# Changing a nanobody against a helix-turn-helix protein

The target is a helix-turn-helix domain-containing protein from Hyphomicrobiales.

Target sequence: MSRQKLFNIFSIKFNHTYHLGVWVNLTSEHLRAARALLRWEQTELANKSGVSKPTVARLEAKPGVISAHGPTIAALRSALEHAGIEFLNDGRPGVRLTPRGEV

Starting nanobody, numbered sequentially along the chain: QVQLVESGGGLVQPGGSLRLSCAASGFTLSEYDMGWFRQDPGKEREFVAALYSPSGSTAYADSVKGRFTISRDNAKNTLYLQMNNPKPEDTAVYYCARRTYTGSSRRASNYAYWGQGTQVTVSS

Modelled complex:
């Protein structure tokens, strides 16, 4: 990506989600890895997403695709993407962190 | 440039109300966690309230819970602290701040951007 403007944190909030168009099923591993990249405790994810800490803990405890209602999954995804997380879906599942407002 | 400017401070009687404002410029306020702190001379800044983004979740110091409300107006890029039923012990300089570092939103050391403060005096 030679044009960082399209992928900066601000664009991720409004444009990146629309342009990617690909839905990644979130897993317990995605949540834990994203938190590690951000240096977030479960309480931080709970506060940023509005999902209760007990729910975050429960969803992270079981391996694999998280089992929750759509709004809960969307809230977790939104909080993590807002902080700069990108979820990867190319057959090699993973997460990466795009620096906020940095060169 | 990131800038935070508090206003609305002054003298208030116990049991009255006062609303503090914090005008933000240089960033979109709703994209960051924000906080209110207060300070007496010679003491450390004391946590008052926090507002998390993007959820809009809030946290309060026990001493103000039920009396103070943190909120924001995204159109005006402004953070508020509504102070209902203030007590003499609420007398302090009030600061708004933007959270920068990971860690508790209740710790002033996790905030790198601060306003210059507004004085609130609750008559005894």
């Amino acid at each position: 990506m030679s044009r960082q403007k399209l992928f900066n944190i601000f664009s991720i909030k409004f444009n990146h989600t629309y342009h990617l168009g690909v839905w990644v099923n979130l897993t317990s591993e995605h949540l834990r890895a994203a938190r590690a990249l951000l240096r977030w405790e479960q309480t931080e994810l709970a506060n940023k997403s509005g999902v209760s800490k007990p729910t975050v803990a429960r969803l992270e405890a079981k391996p694999g695709v998280i089992s929750a209602h759509g709004p809960t999954i969307a809230a977790l995804r939104s909080a993590l993407e807002h902080a700069g997380i990108e979820f990867l879906n190319d057959g090699r599942p993973g997460v990466r962190l795009t620096p906020r407002g940095e060169v | 440039q990131v800038q935070l400017v508090e206003s609305g401070g002054g003298l208030v009687q116990p049991g009255g109300s006062l609303r503090l404002s914090c005008a933000a410029s240089g960033f979109t306020l709703s994209e960051y966690d924000m906080g209110w702190f207060r300070q007496d001379p010679g003491k450390e800044r004391e946590f008052v309230a926090a507002l998390y983004s993007p959820s809009g979740s809030t946290a309060y110091a026990d001493s103000v819970k039920g009396r103070f409300t943190i909120s924001r107006d995204n159109a005006k890029n402004t953070l508020y602290l509504q102070m209902n039923n203030p007590k003499p012990e609420d007398t302090a300089v009030y600061y708004c701040a933007r959270r920068t570092y990971t860690g508790s939103s209740r710790r002033a050391s996790n905030y790198a951007y601060w306003g210059q403060g507004t004085q609130v005096t609750v008559s005894s």

Every structure and binding outcome here is predicted by computation rather than measured.

## 1. Mutant S55M

If you try S55M in the binder, what outcome for binding do you anticipate?

Result: A predicted decline. Binder Ser55, in CDR2, hydrogen-bonds to the backbone of target Asn47 and Lys48 and rests against Ser49. With methionine, no reliable binding arrangement emerges, perhaps because the longer side chain lacks a hydroxyl and crowds the target backbone.

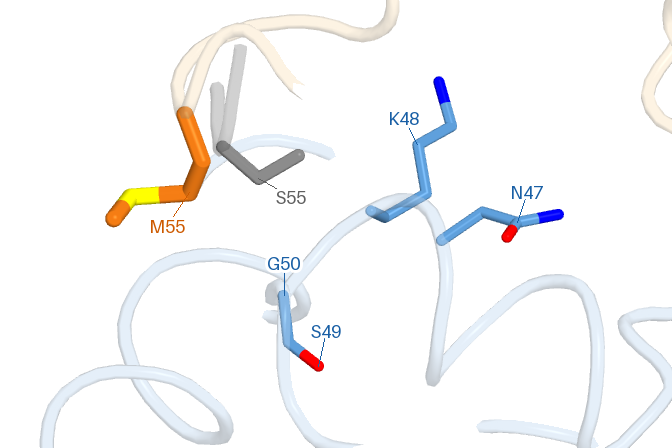
S55M laid onto the earlier pose, with the old side chain gray, the new one orange and target Asn47 to Gly50 blue. The close-ups each come from a single predicted structure, whose polar contacts are dashed; the text goes by what most predictions agree on, which may be fewer bonds.

## 2. Mutant E31D

Does E31D bind more tightly or more loosely than the best design so far?

Result: More loosely, by prediction. Binder Glu31, in CDR1, lies against target His82, and its backbone hydrogen-bonds to His82 and Arg100. Aspartate keeps the charge but leaves the binder's placement uncertain, so side-chain length may matter.

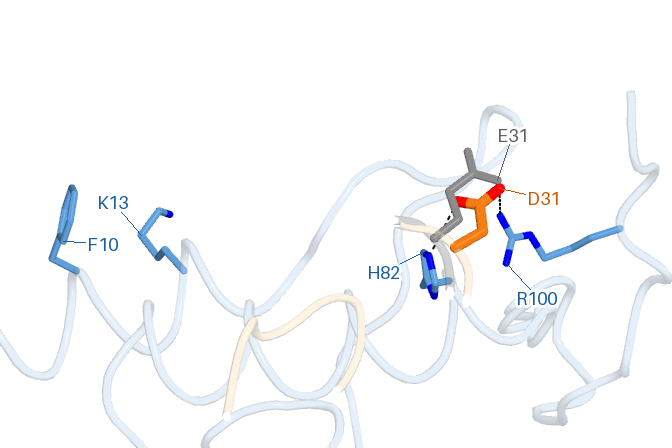
E31D with target Phe10, Lys13, His82 and Arg100.

## 3. Mutant P54D

If the P54D mutant is made, does it lose grip on the target?

Result: Yes, its predicted grip loosens. Binder Pro54, in CDR2, sits against target Ala79 and His82, whereas the mutant cannot be placed reliably. Proline probably supplies a nonpolar surface and a stiff turn that aspartate cannot.

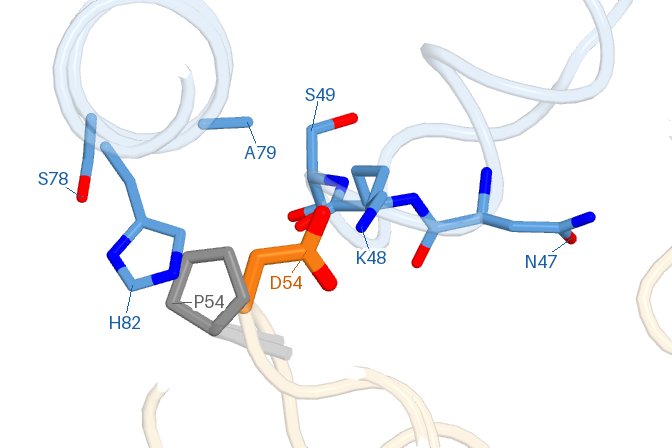
P54D overlaid on the earlier pose, near target Ser78, Ala79 and His82.

## 4. Mutant S57Y

What do you expect S57Y to do to binding?

Result: Predicted binding declines. Binder Ser57, in CDR2, only grazes target Asn47 and Gly50, so it has little contact to lose. Yet tyrosine gives no dependable complex, suggesting that its ring is too bulky here.

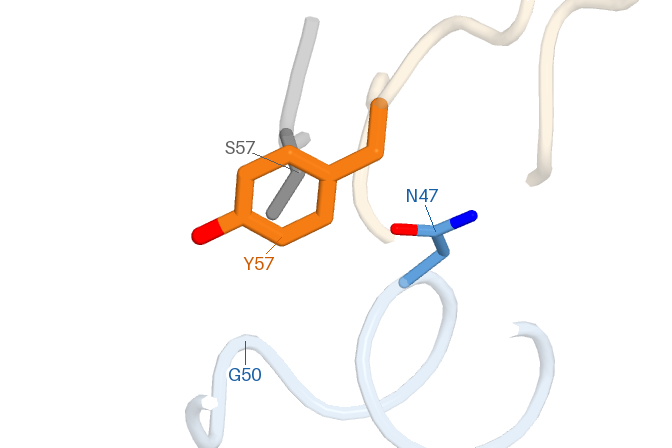
S57Y beside target Asn47 and Gly50.

## 5. Mutant Y52N

Is Y52N a tighter or a looser binder than the best design so far?

Result: Looser, as modelled. Binder Tyr52, in CDR2, both hydrogen-bonds to target Asn47 and leans on it. The mutant's position is uncertain. Asparagine can form hydrogen bonds, but probably lacks the necessary reach and surface.

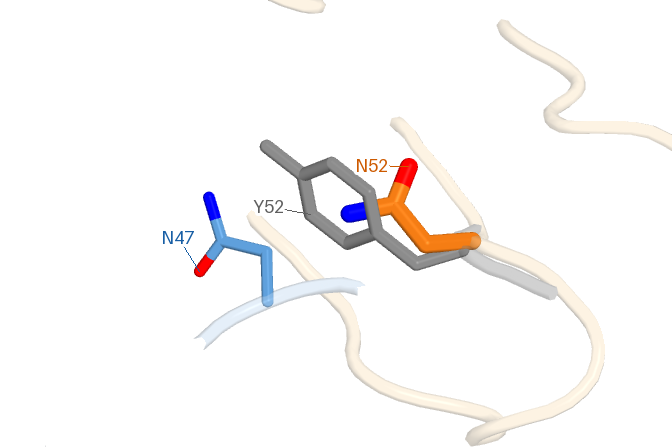
Y52N superimposed on the earlier pose, beside target Asn47.

## 6. Mutant Y52L

Does the binder lose grip with Y52L?

Result: Yes, its computed grip loosens. Leucine offers nonpolar bulk but cannot reproduce the hydrogen bond from binder Tyr52 to target Asn47, and no convincing complex forms. A hydrophobic side chain alone seems insufficient.

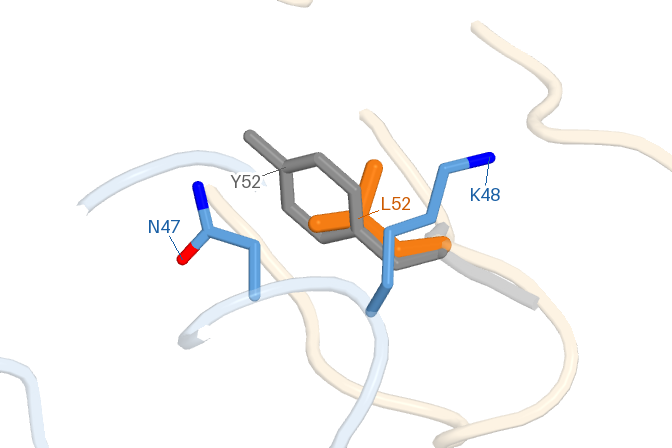
Y52L laid onto the earlier pose, near target Asn47 and Lys48.

## 7. Mutant S55N

If you try S55N, what outcome do you anticipate?

Result: A decline in predicted binding. Asparagine is polar like binder Ser55, yet the mutant has no trustworthy placement. The close approach to the backbone of target Asn47 and Lys48 may leave no room for an amide.

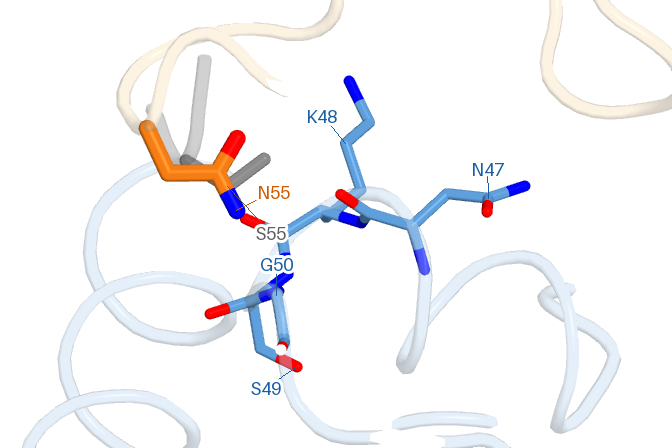
S55N overlaid on the earlier pose, along target Asn47 to Gly50.

## 8. Mutant S55T

Does S55T bind more tightly or more loosely than the best design so far?

Result: More loosely in the prediction, so the starting design still stands. Threonine keeps a hydroxyl to offer the backbone of target Asn47, but the complex becomes uncertain. Together with methionine and asparagine, it suggests that binder position 55 resists even an extra methyl group.

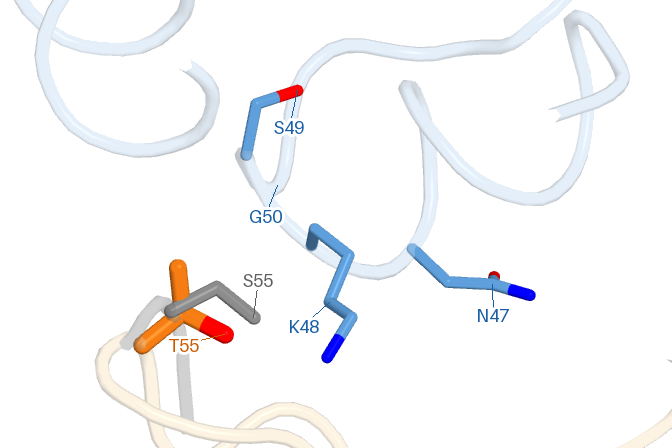
S55T set on the earlier pose, along target Asn47 to Gly50.

## 9. Mutant S57N

If the S57N mutant is made, does it lose grip?

Result: No, its predicted grip tightens, and it becomes the best design so far. Where serine only brushes the target, binder Asn57 hydrogen-bonds to the backbone of target Lys48. The amide apparently adds reach without a ring's bulk.

The binder also shifts. Its Tyr52 now meets target Lys48, and its Ser53 backbone hydrogen-bonds to Lys48 and His82. Binder Asp33 no longer sits close to the like charge of target Glu44, which may also help. In exchange, binder Tyr52 loses its hydrogen bond to target Asn47, and binder Pro54 leaves target Ala79.

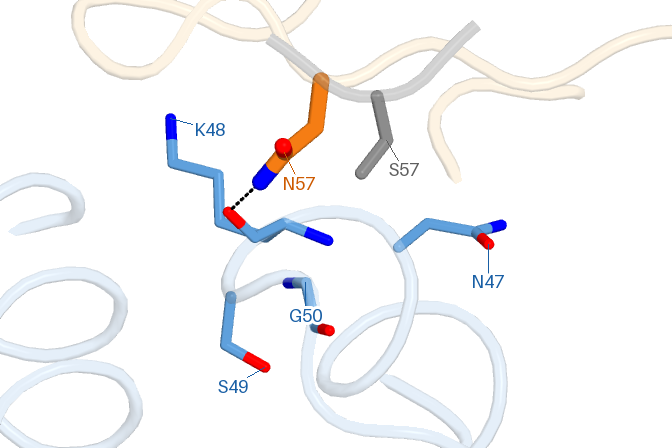
S57N with target Asn47, Lys48, Ser49 and Gly50.

## 10. Mutant Y52D

What outcome do you anticipate from adding Y52D to the S57N design?

Result: A large predicted decline. Binder Tyr52 lies against target Asn47 and Lys48, while the mutant has no reliable fit. Aspartate might attract lysine, but that apparently cannot replace the ring's surface.

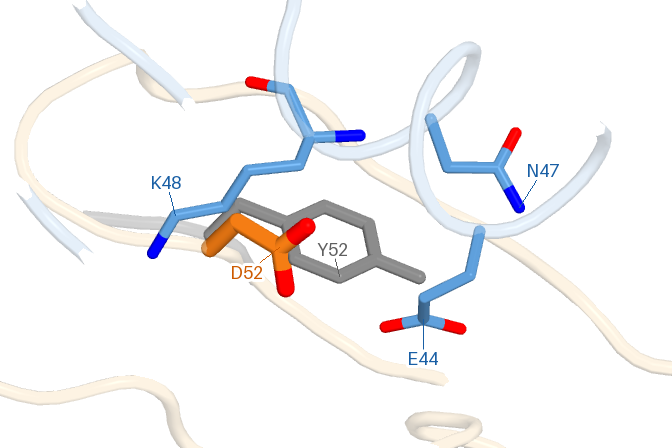
Y52D overlaid on the earlier pose, near target Glu44, Asn47 and Lys48.

## 11. Mutant S105R

Does adding S105R make binding tighter or looser?

Result: Far looser, by prediction. Binder Ser105, in CDR3, hydrogen-bonds to target Glu44 through both backbone and side chain. Arginine offers a complementary charge, yet the binding arrangement becomes unclear. Its length probably disrupts this compact pairing.

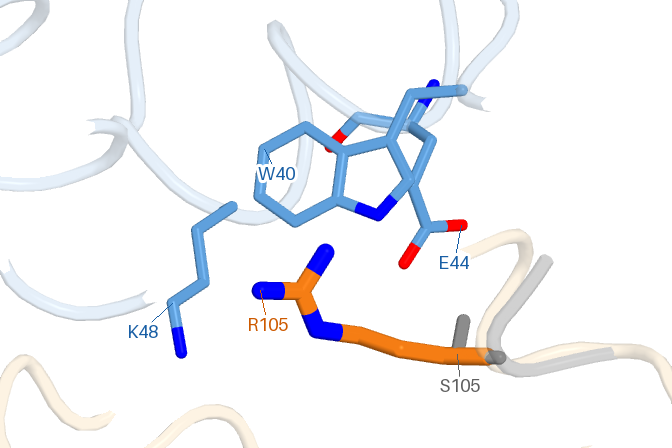
S105R laid onto the earlier pose, near target Trp40, Glu44 and Lys48.

## 12. Mutant Y52T

Does the best design so far lose grip with Y52T?

Result: Yes, its modelled grip loosens greatly, and no dependable complex emerges. Threonine has a hydroxyl but no ring to lay against target Asn47 and Lys48. Every replacement tried for binder Tyr52 removes that ring, a plausible common cause of the declines.

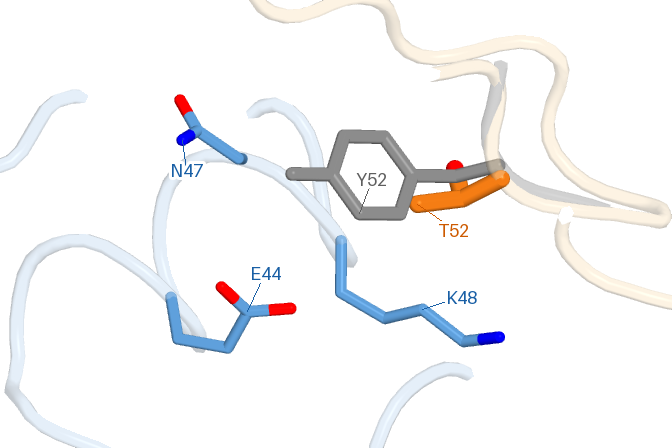
Y52T set on the earlier pose, near target Glu44, Asn47 and Lys48.

## 13. Mutant S53N

If you add S53N, what do you expect for binding?

Result: A predicted decline. Binder Ser53, in CDR2, hydrogen-bonds through its backbone to target Lys48 and His82, while the mutant's placement is doubtful. Asparagine has the same backbone groups, so these contacts alone do not explain the loss.

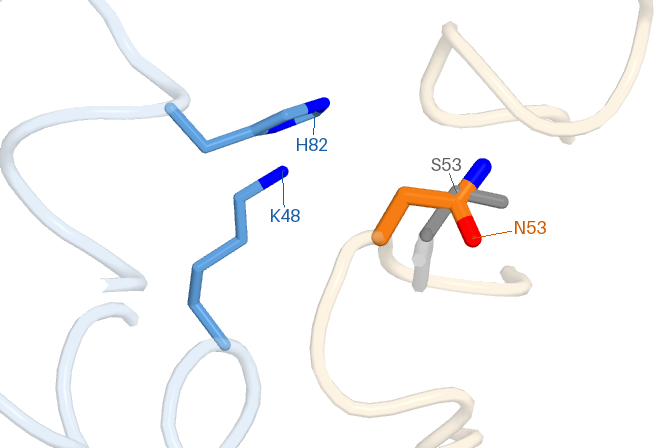
S53N beside target Lys48 and His82.

## 14. Mutant N57F

Does N57F bind more tightly or more loosely than the best design so far?

Result: Far more loosely, as computed, so binder Asn57 stays. Phenylalanine removes the amide that hydrogen-bonds to the backbone of target Lys48, and the mutant finds no convincing fit. As with tyrosine, an aromatic ring seems unsuited to this spot.

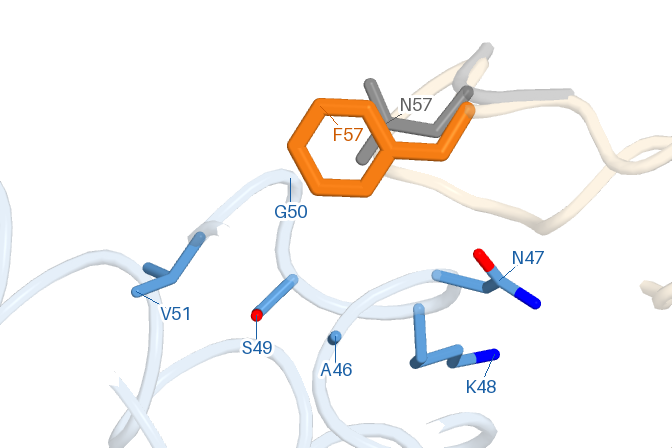
N57F superimposed on the earlier pose, along target Ala46 to Val51.

## 15. Mutant S53T

If S53T is added, does the binder lose grip?

Result: No, its predicted grip tightens greatly, making S53T/S57N the best design so far. Binder Thr53 keeps the backbone hydrogen bond to target Lys48 and trades the one to His82 for packing against that residue. Its methyl group may fill a space that asparagine's longer, polar side chain does not suit. Nearby, binder Tyr52 and Ser55 regain hydrogen bonds to target Asn47, and binder Pro54 returns to target Ala79.

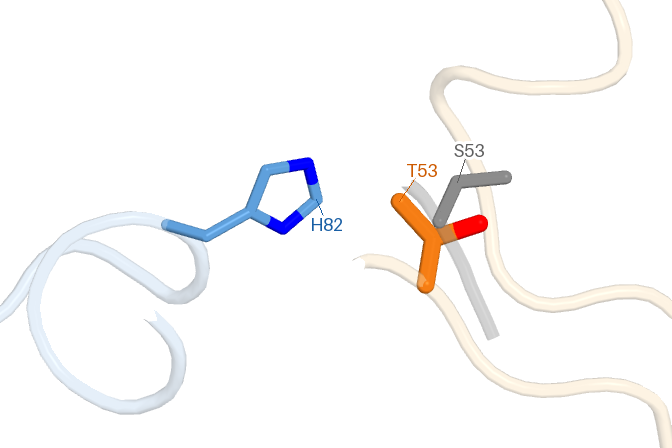
S53T beside target His82.

## 16. Mutant R106Y

What outcome do you anticipate from adding R106Y to S53T/S57N?

Result: A large predicted improvement, and the change is kept. Binder Arg106, in CDR3, has no consistent contact, whereas Tyr106 hydrogen-bonds to target Asn47. The rigid ring may hold its hydroxyl in place better than flexible arginine holds its tip.

Elsewhere, the backbones of binder Glu31 and Thr53 gain hydrogen bonds to target Arg100 and His82, respectively, and binder Asn57 settles against target Gly50. The contacts that binder Tyr52, Pro54 and Ser55 regain with S53T disappear again, so they appear dispensable.

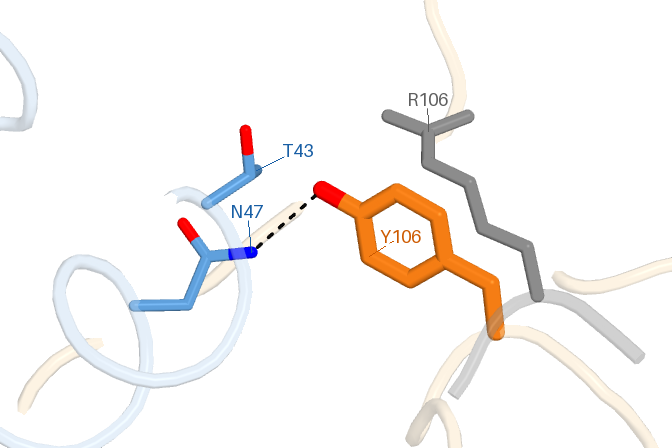
R106Y with target Thr43 and Asn47.

## What this target wants from a binder

The best design overall is S53T/S57N/R106Y. It is predicted to bind far better than the start, and its interface is modelled with confidence.

Final sequence: QVQLVESGGGLVQPGGSLRLSCAASGFTLSEYDMGWFRQDPGKEREFVAALYTPSGNTAYADSVKGRFTISRDNAKNTLYLQMNNPKPEDTAVYYCARRTYTGSSYRASNYAYWGQGTQVTVSS

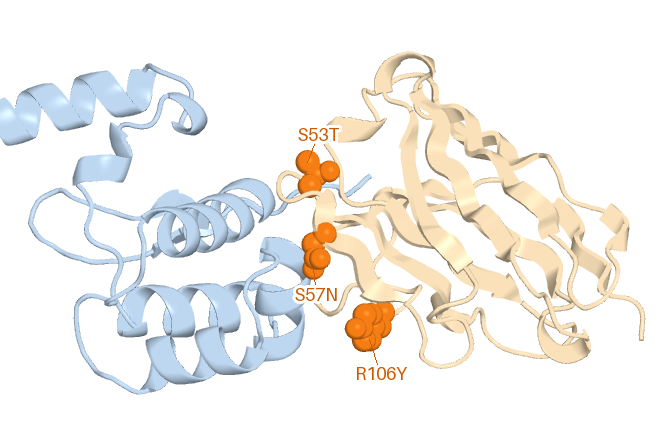
The whole final complex, with the target pale blue, the binder pale orange and the S53T/S57N/R106Y side chains as orange spheres.

The predictions favor a CDR2 fitted closely to target Asn47 through Gly50 and to His82. In the binder, that means a tyrosine ring at 52, a small branched threonine at 53, proline at 54 and a compact serine at 55. Position 57 is best served by asparagine, which in the final model hydrogen-bonds to the backbone of target Asn47.

Around this loop, they favor glutamate at binder position 31, serine at 105 facing target Glu44, and tyrosine at 106 facing target Asn47. Binder Asp33 and Arg99 form salt bridges with target Lys48 and Glu44, respectively, and binder Tyr101 nestles among target Lys48, His82, Ala83 and Arg100, though no mutant tests these positions.

The predictions disfavor shortening binder Glu31, removing the ring at 52, and placing asparagine at 53, aspartate at 54, larger residues at 55, aromatics at 57 or arginine at 105. Here, a side chain of the fitting size with a well-placed hydrogen bond appears to count for more than added charge.